Target, the ribonuclease P protein component of a Marinimicrobia bacterium: MKASKSLYFRDLSFKYSKSSRPEMGLIVSKKYGNAVQRNLFKRRCRSIFKSIIVDRAIGCALVVRPKKRGVTYISIKESFNSIYDKLSN

Starting binder, a 118-residue nanobody (VHH): QVQLVETGGGLVQAGGSLRLSCATSGFPLRLFNLGWYRQAPGKERELVASISSDGSTNYADSVKGRFTISRDNAKNTISLEMNSLKPDDTAVYYCNIDDDDYDNVFNWGQGTQVTVSS

Here is the predicted structure of the unmutated complex.
């Protein structure tokens, strides 16, 4: 089994490892916001994960947590691009 | 949704065996160190076995040689094989992560009762 790694950005934290298939878990506490806000964050993460990781055939396992309230779509995308760069090298 | 569901408990005579299972969902199990914990009446919950993301295991002295923890990352399960059970092993057994960065992040499940009669 491969050891997992942690990576911390301004607005998100990741735990990750290389894997044969892409997988993601989302941990969004009630402190992040109400159900609508939490679900919006999760939907954005799933969409971005699909486009940056799954569609590019990157094999990895990820867990994503927001580090603060009100994380923007652009911030999520930038963070996933950074993960992609680390995994593709 | 993140879930951890324990099964496999029951009533067993001393010297007997049980196999506990923990079904996980909502997160990639392979990323985490996991443990089996137990709580006897009137006692604090204690870690009895752990298995790291790289497969390394550790055991409490009271169960070493009798319990075996294992994981199946493809099936999202961890298991505890319990042999040579003693009345002192009677407790509710729980699975959860054993990872400092995620302390108190995963809710405790209902657990599964193990009762060892003499």

Residues are numbered sequentially along each chain, not by an antibody scheme. The site is a face of the target's strands, where hydrophobic I27, A61, L62 and V63 lie among charged K15, E23 and R65, bordered by the N-terminus and a lysine-rich loop at V28–Y32. The starting binder covers it mainly with CDR1 and CDR3. All structures and binding effects here are computed; none has been measured. Each candidate is made from, and compared with, the current lead, initially the starting binder.

The first candidate, Y102F, removes the hydroxyl from a CDR3 tyrosine that lies against target K15, I27 and R65. The replacement is predicted to be harmful, and the starting binder stays. No reliable placement emerges for the variant. The tyrosine has no hydrogen bond to the target to lose, so its contacts do not explain the result.

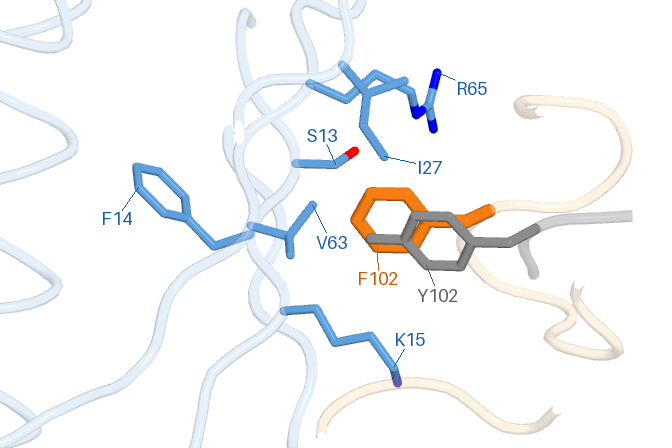
Y102F beside target K15, I27 and R65, with the old side chain in gray, the new one in orange and target residues in blue. Throughout, dashed lines are the polar contacts of just the one model drawn; only those that persist from model to model count as bonds in the text.

L31F alters a CDR1 leucine that touches target S4, K15, Y16, S17, A61, L62 and V63 and hydrogen-bonds to S4 through its backbone. It is predicted to be deleterious and is dropped. The binder's position becomes uncertain, perhaps because a rigid aromatic ring fits poorly into the space the leucine fills.

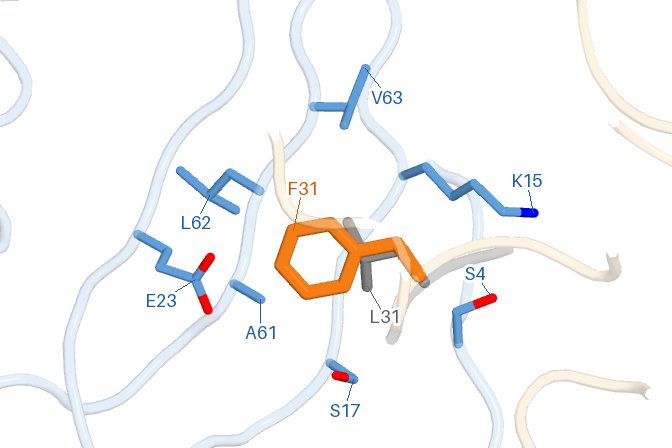
L31F laid onto the earlier design's pose, with target S4, K15, A61, L62 and V63.

F32V/Y102G/D103A shrinks three side chains. In CDR1, F32 rests on target K15 and V63; in CDR3, Y102 meets target K15, I27 and R65, while D103 has no lasting contact. The combination is predicted to be strongly beneficial and becomes the current lead. The pose shifts: binder V32 retains target V63, and G102 and A103 make no persistent contact. Binder D99 gains a salt bridge to target R65, while binder R30 leaves target A61 and binder L31 loses its contact with target S17 and its hydrogen bond to S4. Shedding bulk may let the loops settle differently, but no single replacement can be credited.

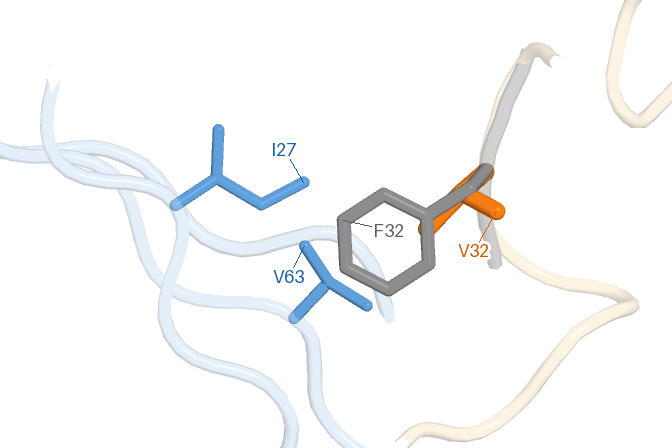
F32V near target I27 and V63, with the old binder laid onto the new pose.

In L31M/D54T/D101Y, the leucine being replaced sits on target S4, K15, Y16 and A61–V63, D54 of CDR2 has no regular partner, and D101 touches target S29 and forms a salt bridge with K31. Together these are predicted to be harmful, leaving the current lead in place. Binder M31 keeps the leucine's neighbors and T54 grazes target A3, but Y101 holds no contact. The lost charge pair is a plausible cause, though it is not tested separately.

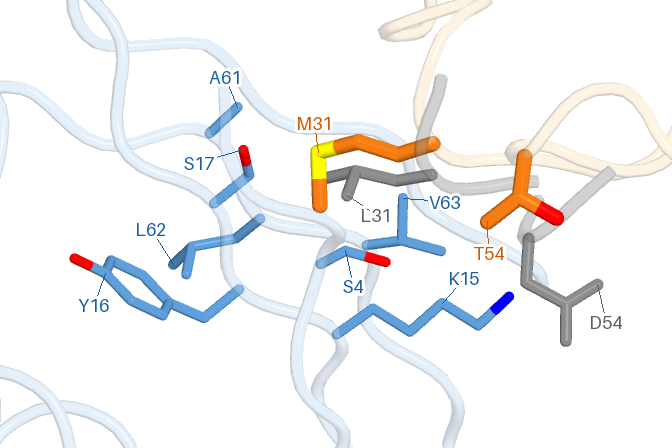
L31M and D54T, with target S4, K15, Y16 and A61–V63.

L31F/S53R/D54E changes the same leucine, the unengaged D54, and S53, a CDR2 serine hydrogen-bonded to target K15. This candidate is predicted to be very deleterious and is discarded. It yields no dependable model of the complex. L31F was already unfavorable alone, and arginine may add repulsion from target K15, but their shares cannot be separated.

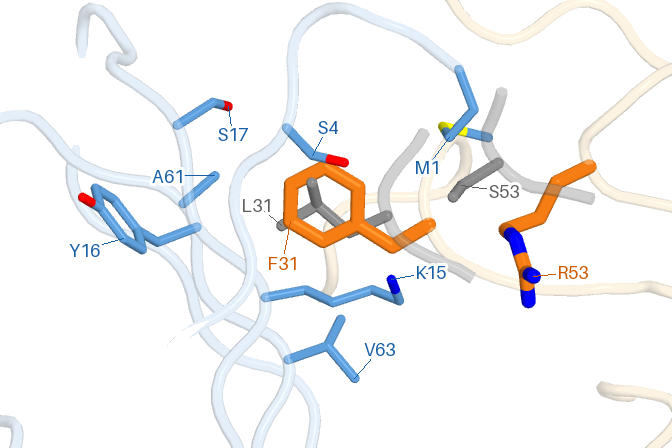
L31F and S53R, with target M1, S4, K15 and V63.

L31E puts a carboxylate where the leucine contacts target S4, K15, Y16 and A61–V63. The replacement is predicted to be severely harmful and is not kept. The binder again lacks a well-defined position. Although target K15 is close, the cost of burying a charge against A61, L62 and V63 probably outweighs any pairing with it.

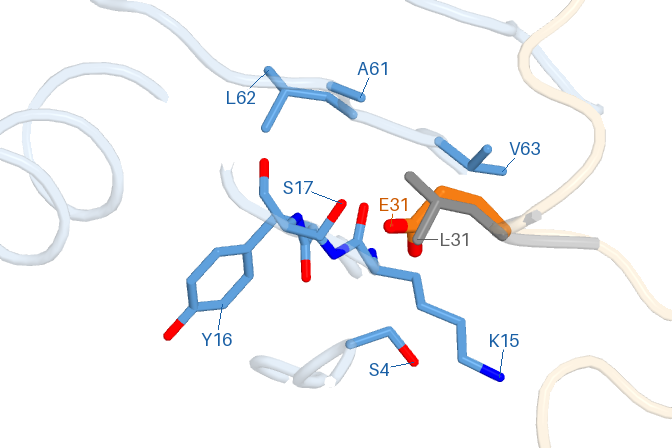
L31E laid onto the earlier design's pose, among target K15, Y16 and A61–V63.

L34A shortens a residue at the end of CDR1 that has no sustained contact with the target. It is predicted to be helpful, and the current lead now includes it. The alanine also stays off the target, but the backbone of binder D98 gains a hydrogen bond to target R65. Binder P28 loses target E23, and binder D99 loses its bridge to R65. This position usually points into the nanobody core, so the effect may come from repacking beneath the loops.

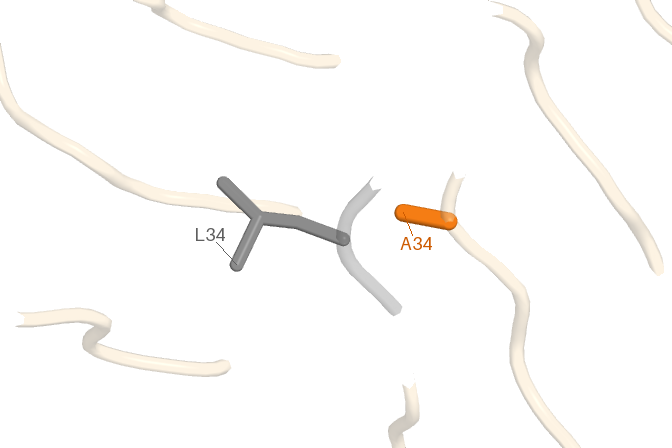
L34A, with no target residue close enough to be drawn.

G26P replaces a CDR1 glycine that brushes target M24, G25 and L26. This one is predicted to be highly deleterious, and the glycine stays. The proline makes no lasting contact and the pose moves. Binder F27 gains target G25 and V63, and binder P28 regains E23, but binder I97 and F106 leave target I27 and the bond from binder D98 to target R65 breaks. Proline's restricted backbone probably reshapes CDR1 at the expense of the CDR3 contacts.

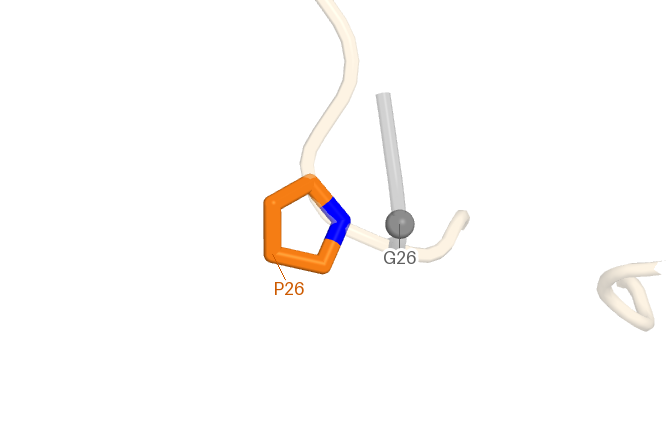
G26P with the old binder laid onto the new pose, and no target residue near enough to show.

V32I/D54G enlarges the valine on target V63 and removes the side chain of the unengaged CDR2 aspartate. The pair is predicted to be neutral and is not adopted. Binder I32 reaches target K15 as well as V63, G54 skims target M1–A3, and binder S53 and the L31 backbone gain hydrogen bonds to target S4. These additions at the flexible-looking N-terminus may simply be worth little.

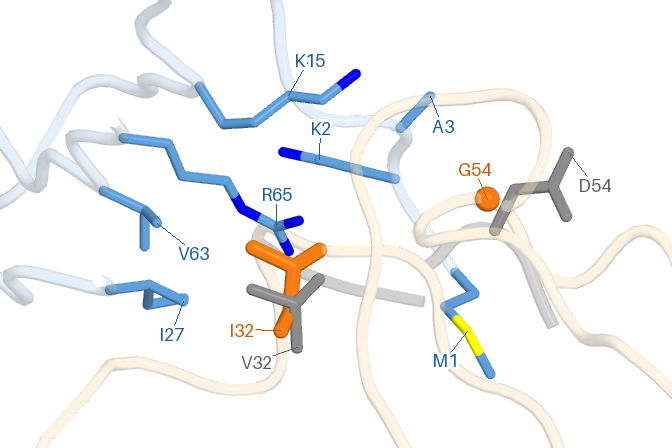
V32I and D54G, with target M1–A3, K15 and V63.

D100L makes a hydrophobic residue of a CDR3 aspartate that only glances off target Y32 and R65. It is predicted to be harmless but no improvement, so the aspartate remains. The leucine finds no regular partner, while binder P28 picks up target E23 and binder L31 and S53 hydrogen-bond to target S4. Position 100 seems to contribute little in this pose.

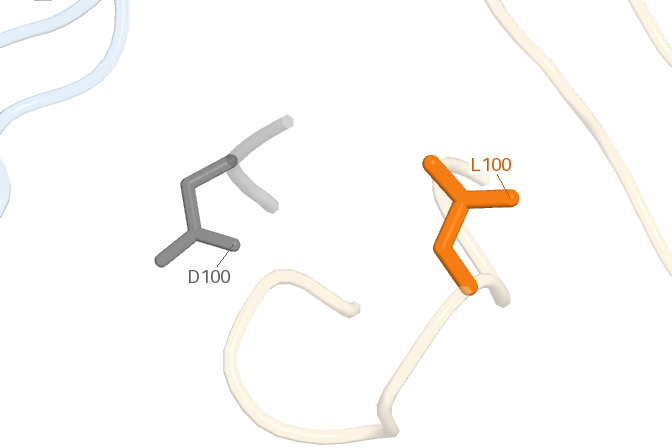
D100L with the old binder laid onto the new pose, and no target residue within drawing range.

D100E lengthens that same lightly engaged aspartate by a methylene. The longer acid is predicted to be harmful and is set aside. It hydrogen-bonds to target Y8 and S13 and lies against Y8, K15 and R65, and binder P28 gains target A61. However, binder N107 loses target S29 and K30, including a hydrogen bond to the K30 backbone. Unlike leucine, glutamate engages the target, and it may pull CDR3 away from the lysine-rich loop in doing so.

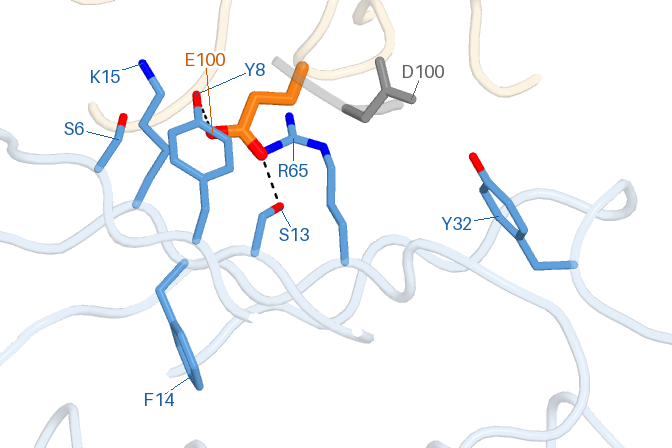
D100E among target Y8, S13, K15 and R65.

N104D converts a CDR3 asparagine that touches and hydrogen-bonds to target K31 into an acid. The replacement is predicted to be beneficial and joins the current lead. The aspartate forms salt bridges with target K31 and K67, and both contacts and hydrogen-bonds to Y32. Because its shape is almost unchanged, the gain probably comes from placing a negative charge beside these lysines.

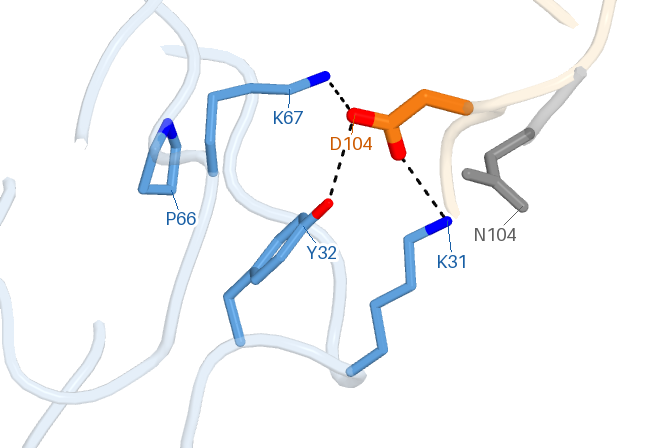
N104D with target K31, Y32 and K67.

D99A truncates an aspartate that now hydrogen-bonds to target S13, rests on R65 and forms a salt bridge with K67. On its own it is predicted to be deleterious, and the current lead stands. The alanine only grazes target R65; binder F27 also leaves target I27, and binder D104 no longer lies against target Y32. The likely cost is that the polar contacts go unreplaced in this candidate.

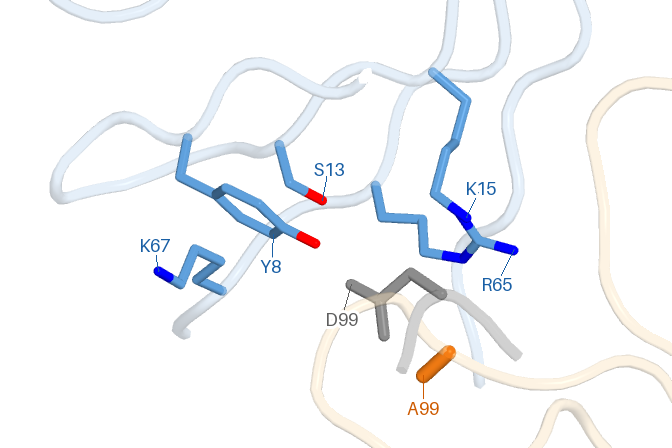
D99A near target S13, R65 and K67.

A34L restores the original leucine where the alanine makes no target contact. The reversion is predicted to be harmful, so alanine is retained. The leucine does not reach the target either, but the pose shifts. Binder P28 gains target A61 and binder R30 hydrogen-bonds to target S17 and the K18 backbone, while binder V2 and F27 lose target I27 and binder V32 loses V63. Both directions of this swap suggest that size here acts indirectly, through how the loops sit.

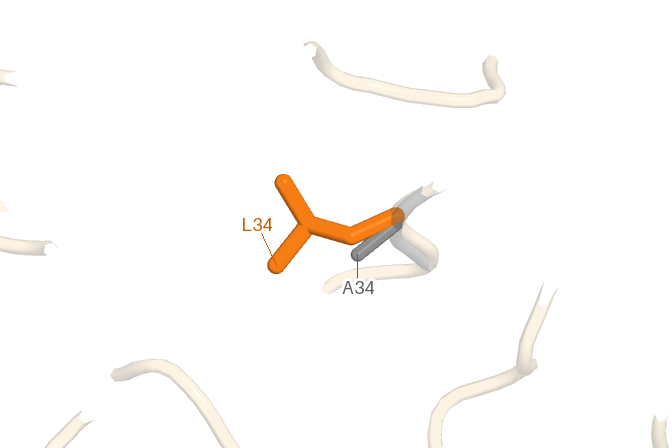
A34L with the old binder laid onto the new pose, and no target residue close enough to appear.

S53T adds a methyl group to the CDR2 serine, which at this stage hydrogen-bonds to target S4. It is predicted to be neutral, and the current lead is unchanged. The threonine only brushes target S4, while binder D100 gains a hydrogen bond to target S6. The serine's bond appears dispensable or easily offset.

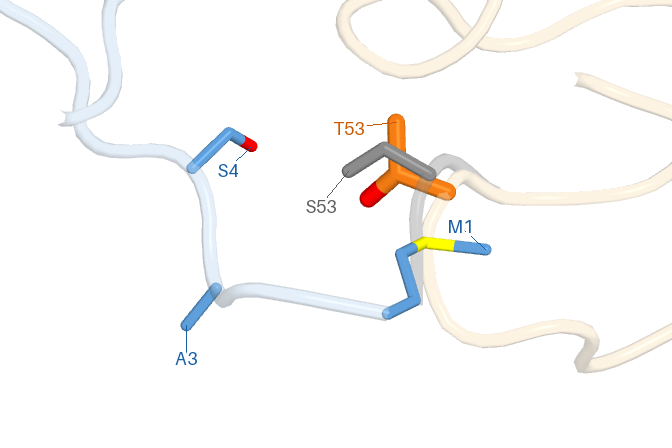
S53T beside target M1, A3 and S4.

P28D/L31I/D104N alters the CDR1 proline on target E23 and V63, the leucine on target S4, K15, Y16 and A61–V63, and the aspartate paired with target K31 and K67. The set is predicted to be strongly deleterious and is rejected. No trustworthy binding geometry results. D104N undoes an earlier gain, binder D28 may repel target E23, and isoleucine branches differently from leucine; any of these could contribute.

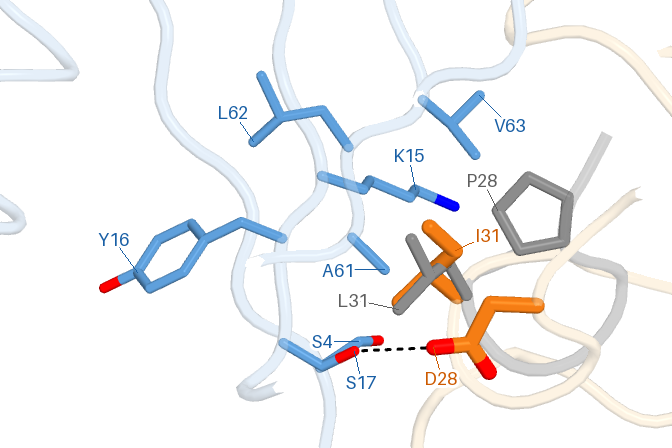
L31I and P28D, with target S4, K15, Y16 and A61–V63.

S53T/D99A combines two replacements already tried singly, at the serine bonded to target S4 and the aspartate engaging target S13, R65 and K67. Together they are predicted to be helpful, and both enter the current lead. Binder T53 lightly touches target M1 and S4, and A99 grazes target R65. Binder D101 now hydrogen-bonds to target S13 and, through its backbone, to K67, although binder D104 loses its packing and hydrogen bond with target Y32. D101 may take over the role of D99, a compensation not seen with D99A alone. The contacts do not explain why the threonine would enable this.

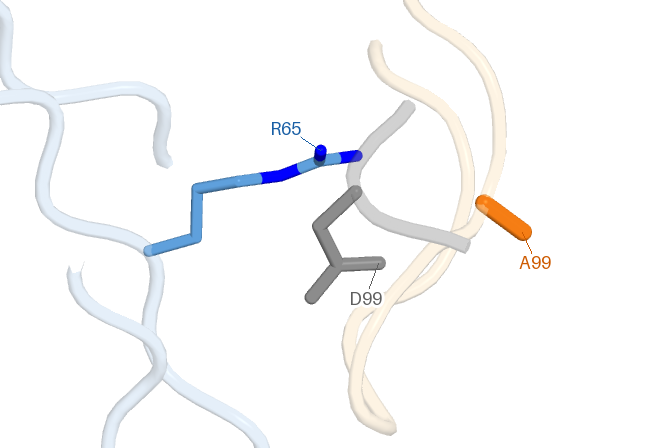
D99A beside target R65, with the old binder laid onto the new pose.

G102R introduces a long, positive side chain at a CDR3 glycine that lightly contacts target K67. It is predicted to be very harmful and is not carried forward. The arginine has no stable partner. Binder D98 gains a salt bridge to target R65, but binder D100 loses its bridge to target K15, binder D101 its bond to target S13, and binder F27 its contact with target I27. Positive charge near this basic surface, or lost backbone freedom, may disturb the loop.

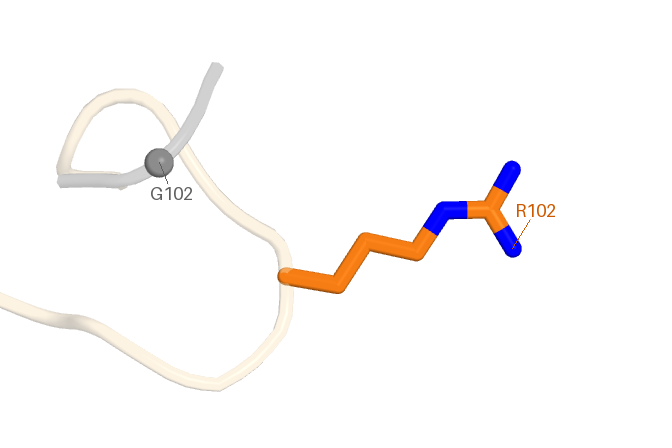
G102R with the old binder laid onto the new pose, and no target residue near enough to be drawn.

The best design overall carries F32V/L34A/S53T/D99A/Y102G/D103A/N104D. It is predicted to bind far better than the starting binder, and its interface is modelled with confidence.

Its sequence: QVQLVETGGGLVQAGGSLRLSCATSGFPLRLVNAGWYRQAPGKERELVASISTDGSTNYADSVKGRFTISRDNAKNTISLEMNSLKPDDTAVYYCNIDADDGADVFNWGQGTQVTVSS

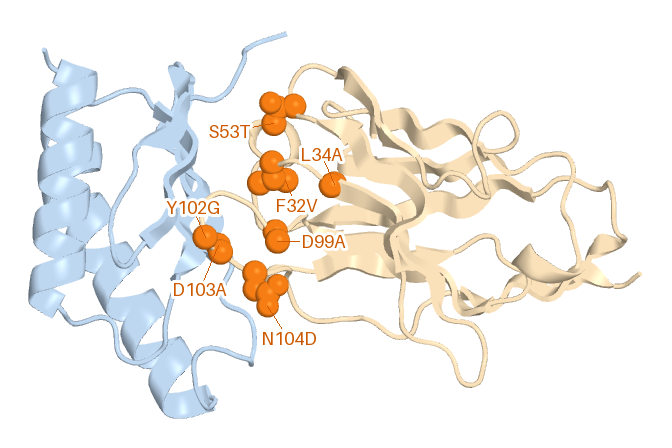
The whole final complex, with the target in pale blue, the binder in pale orange and side chains that differ from the start as orange spheres.

For this target, the predictions favor hydrophobic contact on the strands and acidic side chains along their basic border. Binder L31 lies on target S4, K15, Y16 and A61–V63, with P28 and a modest aliphatic residue at 32 also covering target V63. Binder V2, F27, I97 and F106 gather on target I27. Among the charges, binder R30 pairs with target E23, while binder D100, D101 and D104 pair with target K15, K67 and K31, respectively; the direct evidence is clearest for D104. The binder's D98 backbone and A103 meet target R65, and its N107 holds target S29 and K30.

The predictions also favor alanine at binder position 34, glycine at 26, and small residues at 102 and 103, although these last were introduced only together with F32V. Alanine at 99 is favored only alongside T53. They disfavor replacing L31, most clearly with phenylalanine or glutamate, as well as proline at 26, glutamate at 100 and arginine at 102. Extra contacts alone do not ensure better predicted binding, especially when they displace those on target I27 or the lysine-rich loop.